Biochemist: The target is Stage V sporulation protein S: MPLENEKPQIGCLKVSSKSSAASVAGAIAGMIKDGSCVEIQSVGAGAVNQAVKAIAISRGFLSPVGIEIVCVPSFANIVIDGEYRTAIRFSVEPRS

The starting binder is a nanobody: QVQLQESGGGLVQAGGSLRLSCTTSGFTSSIDTLSWFRQAPGEEREFVGAIIVSDGKEYYADSVKGRFTISRDNAKNTFYLQMNSLKTEDTAVYYCAAVDFWIRDGPRESYYNYWGQGTQVTVSS

Predicted starting complex, target first:
């Protein structure tokens, strides 16, 4: 599906073990403040750690503006370099 | 510690061309998404275009598509915005913004933590 045709605003991020949790958190908070939901893809324990930290940090940016978030992890199969890999996907959205 | 610095702005006649540079330093990992934004006086900052290094894709706002091109020079940690066929409505302060992770399209200013100081582009008729 072409990105230009999506009507729900879903911010999509791919996080690695090297990603700054603070930078990712800023993006999460920005997307949520703009009325978007967030999907975060992470492959491997290090990436999952950074994604979870980023979600936790983002609450500090959102609480002052009265926004609480929820996070739902799920599995996703993805293709990296022609091979199937299992990723953890986090769906983040406002609670209200 | 993380720094982005734009350069190359100036006065140019409509129909002309200009190339902006964004020099990056201080990132602990490689930049994956770099975007250009612009802000005219009294307006909100708007997305111009983005390059995503990891997948090689480029995205542009409809207002600049076909006229502007983003490129990168790995050897210098510099990204460029080539602006052709400039119009008076392109007059704005241009900013670069970057993150070290993948973002689909990169269209919203709220997604970025690191910004340059801006460089003025003025297009005269």
């Amino acid at each position: 599906m072409p990105l230009e045709n999506e009507k729900p605003q879903i911010g999509c991020l791919k996080v690695s073990s090297k990603s700054s949790a603070a930078s990712v958190a800023g993006a999460i908070a920005g997307m949520i403040k703009d009325g978007s939901c967030v999907e975060i893809q992470s492959v491997g324990a290090g990436a999952v750690n950074q994604a979870v930290k980023a979600i936790a940090i983002s609450r500090g940016f959102l609480s002052p503006v009265g926004i609480e978030i929820v996070c739902v992890p799920s599995f996703a199969n993805i293709v990296i370099d022609g091979e199937y890999r299992t990723a953890i996907r986090f769906s983040v959205e406002p609670r209200s | 510690q993380v720094q982005l610095q734009e350069s190359g702005g100036g006065l140019v006649q409509a129909g002309g061309s200009l190339r902006l540079s964004c020099t990056t330093s201080g990132f602990t990992s490689s930049i994956d998404t770099l975007s250009w934004f612009r802000q005219a006086p009294g307006e909100e900052r708007e997305f111009v275009g983005a390059i995503i290094v990891s997948d090689g894709k480029e995205y542009y706002a409809d207002s600049v598509k076909g006229r502007f091109t983003i490129s990168r020079d790995n050897a210098k940690n510099t990204f460029y915005l080539q602006m052709n066929s400039l119009k008076t409505e392109d007059t704005a302060v241009y900013y670069c913004a970057a993150v070290d992770f993948w973002i689909r399209d990169g269209p919203r200013e709220s997604y970025y933590n690191y910004w340059g100081q801006g460089t003025q582009v003025t297009v005269s008729s």

Where do they meet?

Structural biologist: The site spans a target strand from Cys12 to Val15, a loop from Lys18 to Ser20, and a helix face from Ser23 to Asp34. Numbering is sequential along each chain, with no antibody scheme. All structures and outcomes here come from computation, not experiment.

The binder's CDR3 loop makes most of the contacts. Its Trp102 and Arg104 form backbone hydrogen bonds with target Lys14 and Cys12, while Phe101 and Ile103 rest against target Leu13. Binder Arg108, Ser110, Tyr111, Asn113 and Tyr114 meet the helix, and Ser29 in CDR1 reaches target Lys18.

Biochemist: What does lysine in place of Ile103 do to the binder?

Structural biologist: Predicted binding is weaker. Isoleucine packs against target Leu13, and the lysine design cannot be placed reliably. A charge probably suits that nonpolar contact poorly.

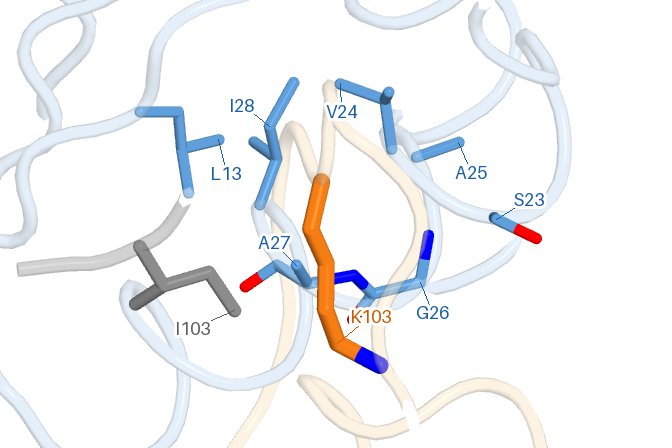
Lysine (orange) in place of Ile103 (gray), overlaid on the earlier pose, with target residues including Leu13 and Ala27 in blue. Each close-up shows one of several predicted models, with close polar atoms joined by dashes; some don't hold up in repeat predictions, and the text doesn't count them.

Biochemist: And phenylalanine in place of Tyr111?

Structural biologist: The calculation disfavors it. Tyrosine lies against target Met31, and without its hydroxyl no dependable pose emerges. That packing alone doesn't explain the loss.

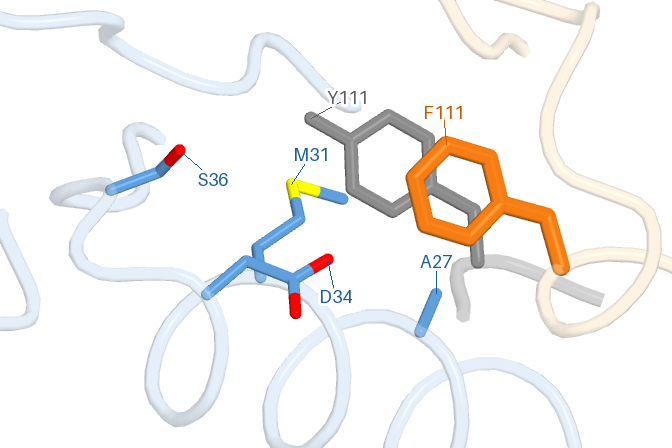
Phenylalanine in place of Tyr111, near target Met31 and Asp34.

Biochemist: What about isoleucine in place of Arg104?

Structural biologist: It is a poorer predicted binder. Arginine pairs with target Cys12 and hydrogen-bonds to the backbone of target Ile10. Isoleucine's side chain cannot hydrogen-bond, which may matter, though its pose is uncertain.

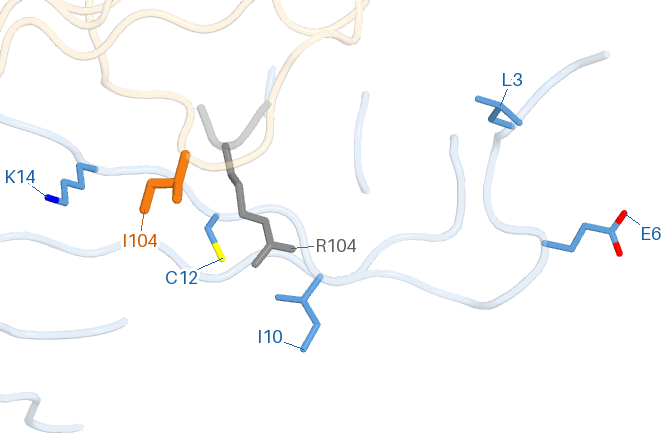
Isoleucine in place of Arg104, near target Ile10 and Cys12.

Biochemist: Arginine in place of Ser110?

Structural biologist: That is predicted to be neutral. Serine touches target Gly30 and hydrogen-bonds to target Asp34; arginine trades these for a salt bridge with Asp34. Despite new hydrogen bonds elsewhere, the starting nanobody remains the best design so far.

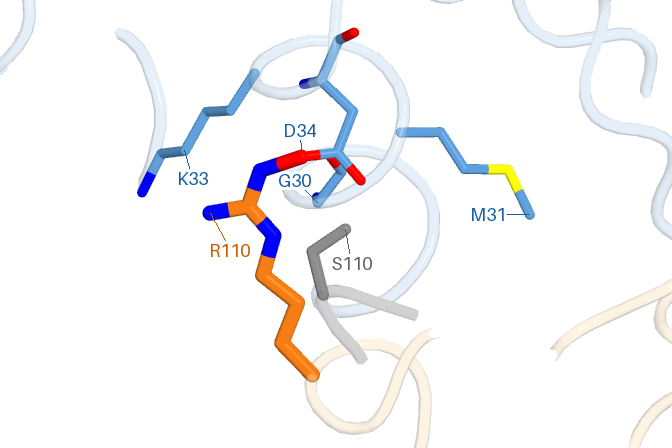
Arginine in place of Ser110, near target Gly30 and Asp34.

Biochemist: How does tyrosine in place of Arg104 fare?

Structural biologist: It is predicted to bind much more tightly, and becomes the best design so far. Tyrosine keeps the pairing and packing with target Cys12 but drops the bond to Ile10. Binder Asp100 gains contact with target Ser19, and Phe101 with target Val15, while Trp102 leaves target Cys12 and Leu13. The benefit may come from CDR3 settling differently along the strand.

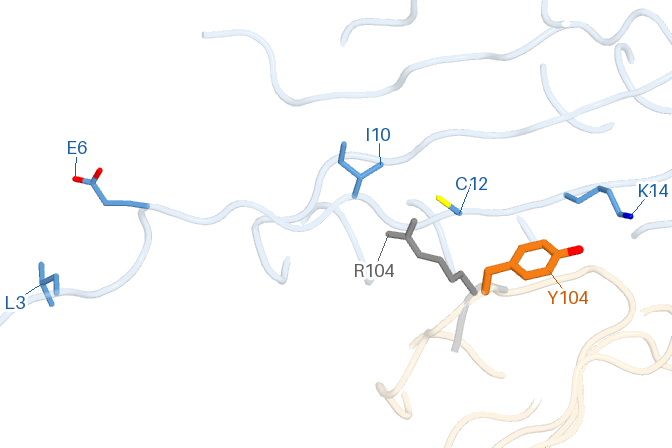
Tyrosine in place of Arg104, near target Ile10, Cys12 and Lys14.

Biochemist: With Tyr104 carried forward, what about aspartate in place of Ile52?

Structural biologist: The calculation strongly disfavors it. This CDR2 isoleucine has no consistent target contact, so contacts don't explain why the pose becomes unreliable. It might support the nanobody's own loops.

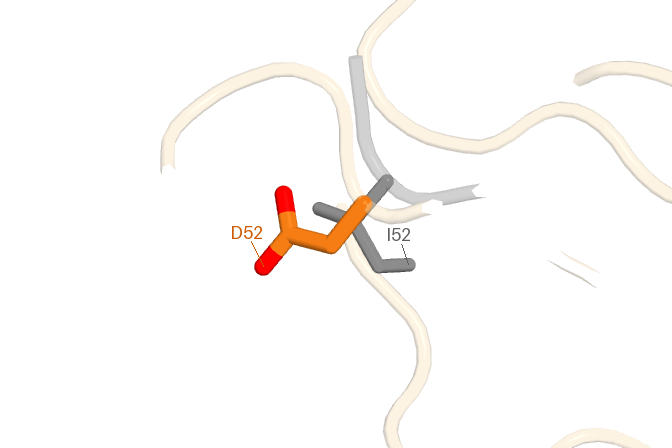
Aspartate in place of Ile52, with no target residue close enough to draw.

Biochemist: Phenylalanine in place of Trp102?

Structural biologist: Predicted binding is much weaker. Tryptophan pairs with the backbone of target Lys14 and now lies along Lys14, Val15 and Ser16. The smaller ring yields no trustworthy pose, so being aromatic is apparently not enough.

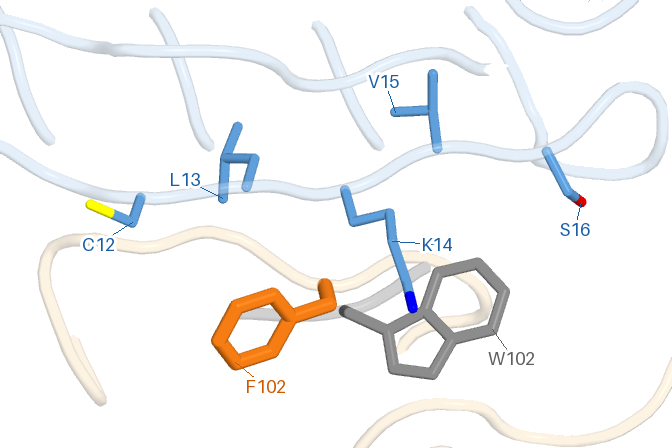
Phenylalanine in place of Trp102, overlaid on the earlier pose beside target Lys14, Val15 and Ser16.

Biochemist: What happens with aspartate in place of Ser29?

Structural biologist: The mutation is predicted to be highly deleterious. Serine touches target Lys18, so one might expect aspartate to form a salt bridge, but the binder has no clear placement. A nearby opposite charge doesn't guarantee a useful pair.

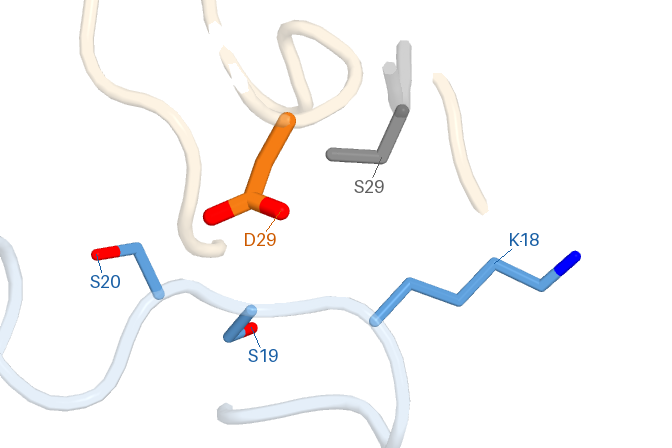
Aspartate in place of Ser29, near target Lys18, Ser19 and Ser20.

Biochemist: And histidine in place of Phe101?

Structural biologist: That design is a far poorer predicted binder, with an unresolved pose. Phenylalanine sits between strand and helix, against target Leu13, Val15, Ser23, Val24 and Ala27. Histidine is probably too polar for this largely hydrophobic patch.

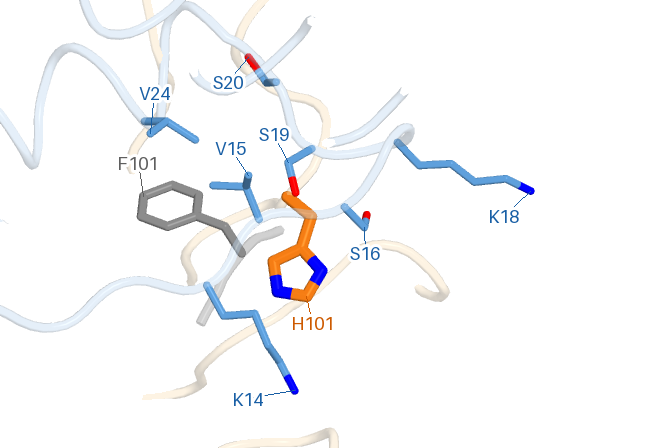
Histidine in place of Phe101, overlaid on the earlier pose near target Val15 and Val24.

Biochemist: Phenylalanine in place of Tyr104?

Structural biologist: It is predicted to bind much more weakly, and cannot be positioned with confidence. Only the hydroxyl is removed, which suggests that it matters, although tyrosine's backbone pairing and packing with target Cys12 don't reveal why.

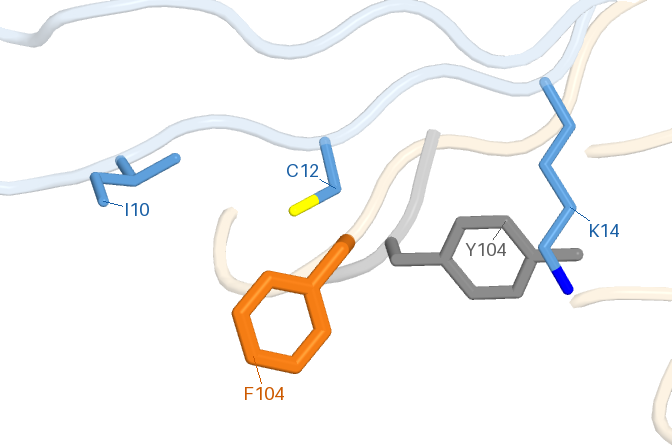
Phenylalanine in place of Tyr104, near target Ile10, Cys12 and Lys14.

Biochemist: What about alanine in place of Trp102?

Structural biologist: Predicted binding is stronger, making this the best design so far. Alanine keeps the backbone bond and packing with target Lys14 while giving up Val15 and Ser16; binder Phe101 also loses Val15. The backbone pairing seems to matter more than tryptophan's extra surface, though size alone can't explain the gain, given the phenylalanine result here.

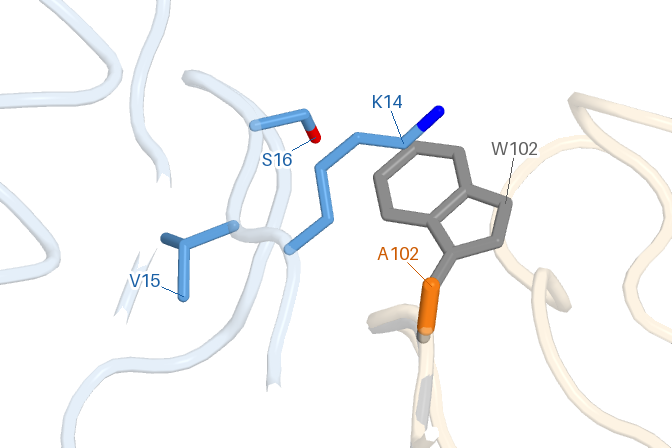
Alanine in place of Trp102, beside target Lys14, Val15 and Ser16.

Biochemist: Keeping Ala102 and Tyr104 as the baseline, what does valine in place of Ala102 do?

Structural biologist: It is disfavored by the calculation. Valine makes the same contacts with target Lys14, while binder Arg108 gains a hydrogen bond to target Gln9 and Tyr111 loses contact with target Gly30. The branched side chain may shift the loop.

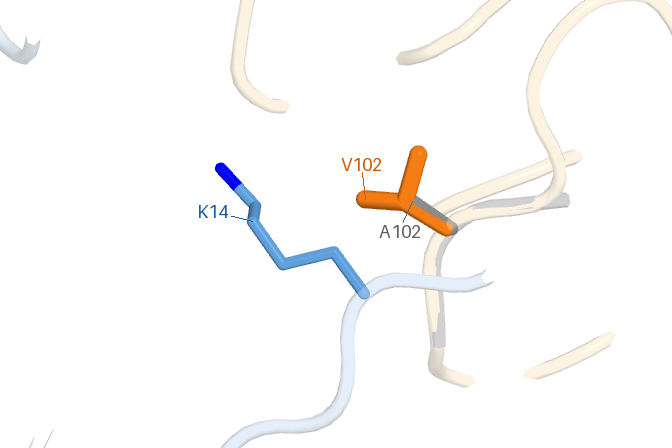
Valine in place of Ala102, beside target Lys14.

Biochemist: And serine in place of Ala102?

Structural biologist: Predicted binding is far weaker. The backbone bond and packing with target Lys14 persist, so the contacts offer no explanation. Shielding a hydroxyl from water without giving it a partner is one possible cost.

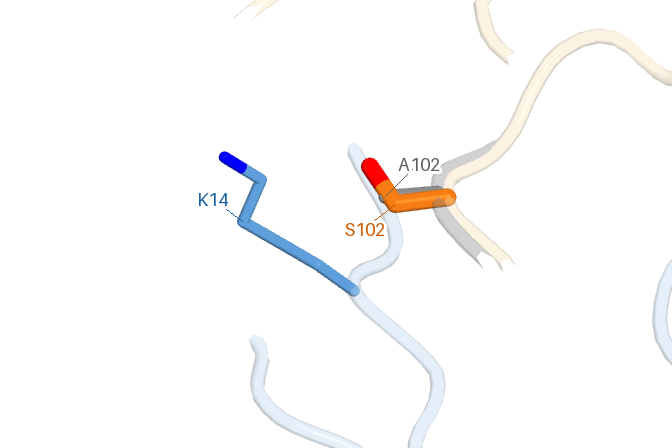
Serine in place of Ala102, beside target Lys14.

Biochemist: Threonine in place of Tyr104?

Structural biologist: This mutation is predicted to be strongly deleterious. Threonine keeps the pairing with target Cys12 and adds a hydrogen bond to its backbone, but packs against Lys14 instead. Binder Arg108 gains bonds to target Gln9 and Ser36, and Ser110 replaces Tyr111 against target Gly30. The added hydrogen bonds apparently don't make up for losing tyrosine.

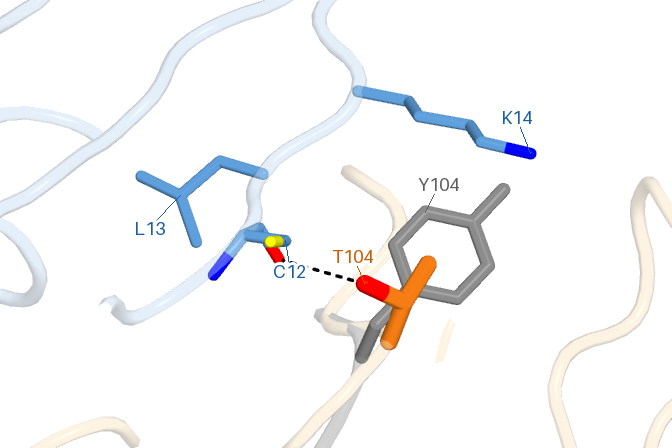
Threonine in place of Tyr104, beside target Cys12, Leu13 and Lys14.

Biochemist: How about asparagine in place of Ile103?

Structural biologist: The calculation heavily disfavors it, and gives no reliable pose. Asparagine is close to isoleucine in size, but its polar amide is probably a poor partner for target Leu13.

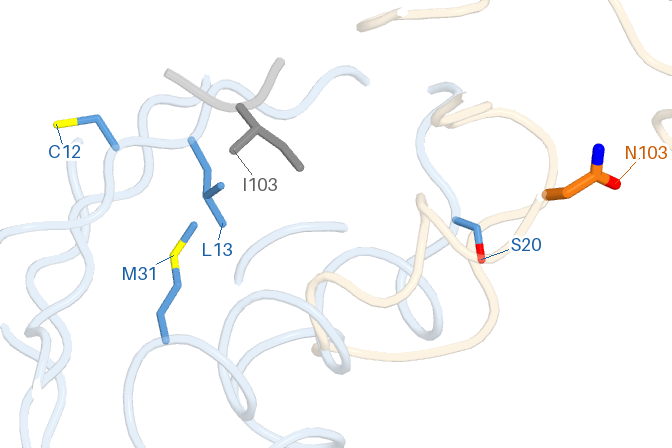
Asparagine in place of Ile103, overlaid on the earlier pose near target Leu13 and Met31.

Biochemist: And arginine in place of Ile103?

Structural biologist: It is predicted to bind far more weakly, and its placement is uncertain. As with lysine and asparagine, the likely cost is losing isoleucine's hydrophobic contact with target Leu13.

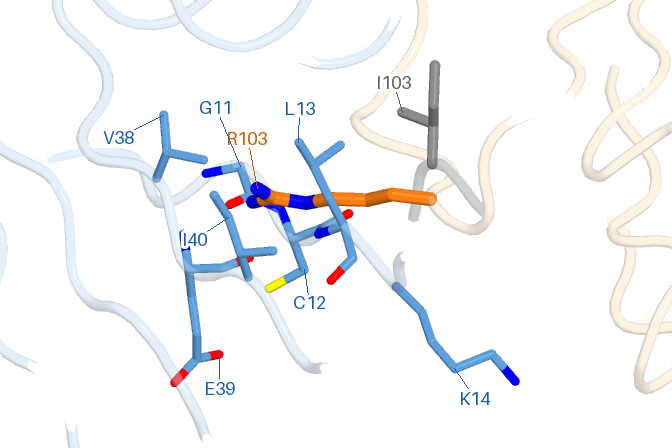
Arginine in place of Ile103, overlaid on the earlier pose near target Cys12, Leu13 and Val38.

Biochemist: Which design is best overall?

Structural biologist: The one with alanine in place of Trp102 and tyrosine in place of Arg104: QVQLQESGGGLVQAGGSLRLSCTTSGFTSSIDTLSWFRQAPGEEREFVGAIIVSDGKEYYADSVKGRFTISRDNAKNTFYLQMNSLKTEDTAVYYCAAVDFAIYDGPRESYYNYWGQGTQVTVSS

Its predicted binding is much stronger than the starting nanobody's, and its interface is modelled with moderate confidence.

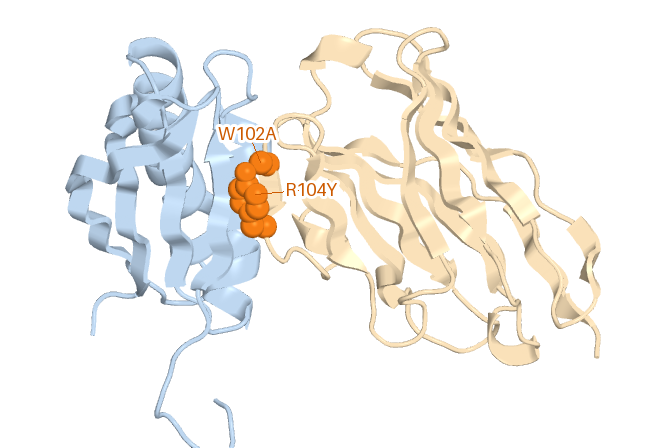
The final complex, with the target pale blue, the binder pale orange, and binder Ala102 and Tyr104 side chains as orange spheres.

Biochemist: So what does this target want from a binder?

Structural biologist: The predictions favor a CDR3 that pairs with the target strand, backbone to backbone, at Lys14 and Cys12. Of the residues tried at the pairing positions, they prefer small, nonpolar alanine at binder position 102 and tyrosine, with both ring and hydroxyl, at 104. Alternating with these, they favor hydrophobic side chains against target Leu13: isoleucine at 103, and phenylalanine at 101, which also reaches the helix.

Around that core, binder Asp100 meets target Ser19 and Ser20, Ser54 bonds to target Lys14, and Asn113 touches target Ser23. Binder Arg108 forms a salt bridge with target Asp34, while Tyr111 hydrogen-bonds to that aspartate and covers target Gly30 and Met31.

The predictions argue against polar replacements at binder positions 101 to 103, phenylalanine or valine at 102, aspartate at 29 or 52, and removing the hydroxyl from Tyr104 or Tyr111. Extra hydrogen bonds or salt bridges do not by themselves make predicted binding stronger.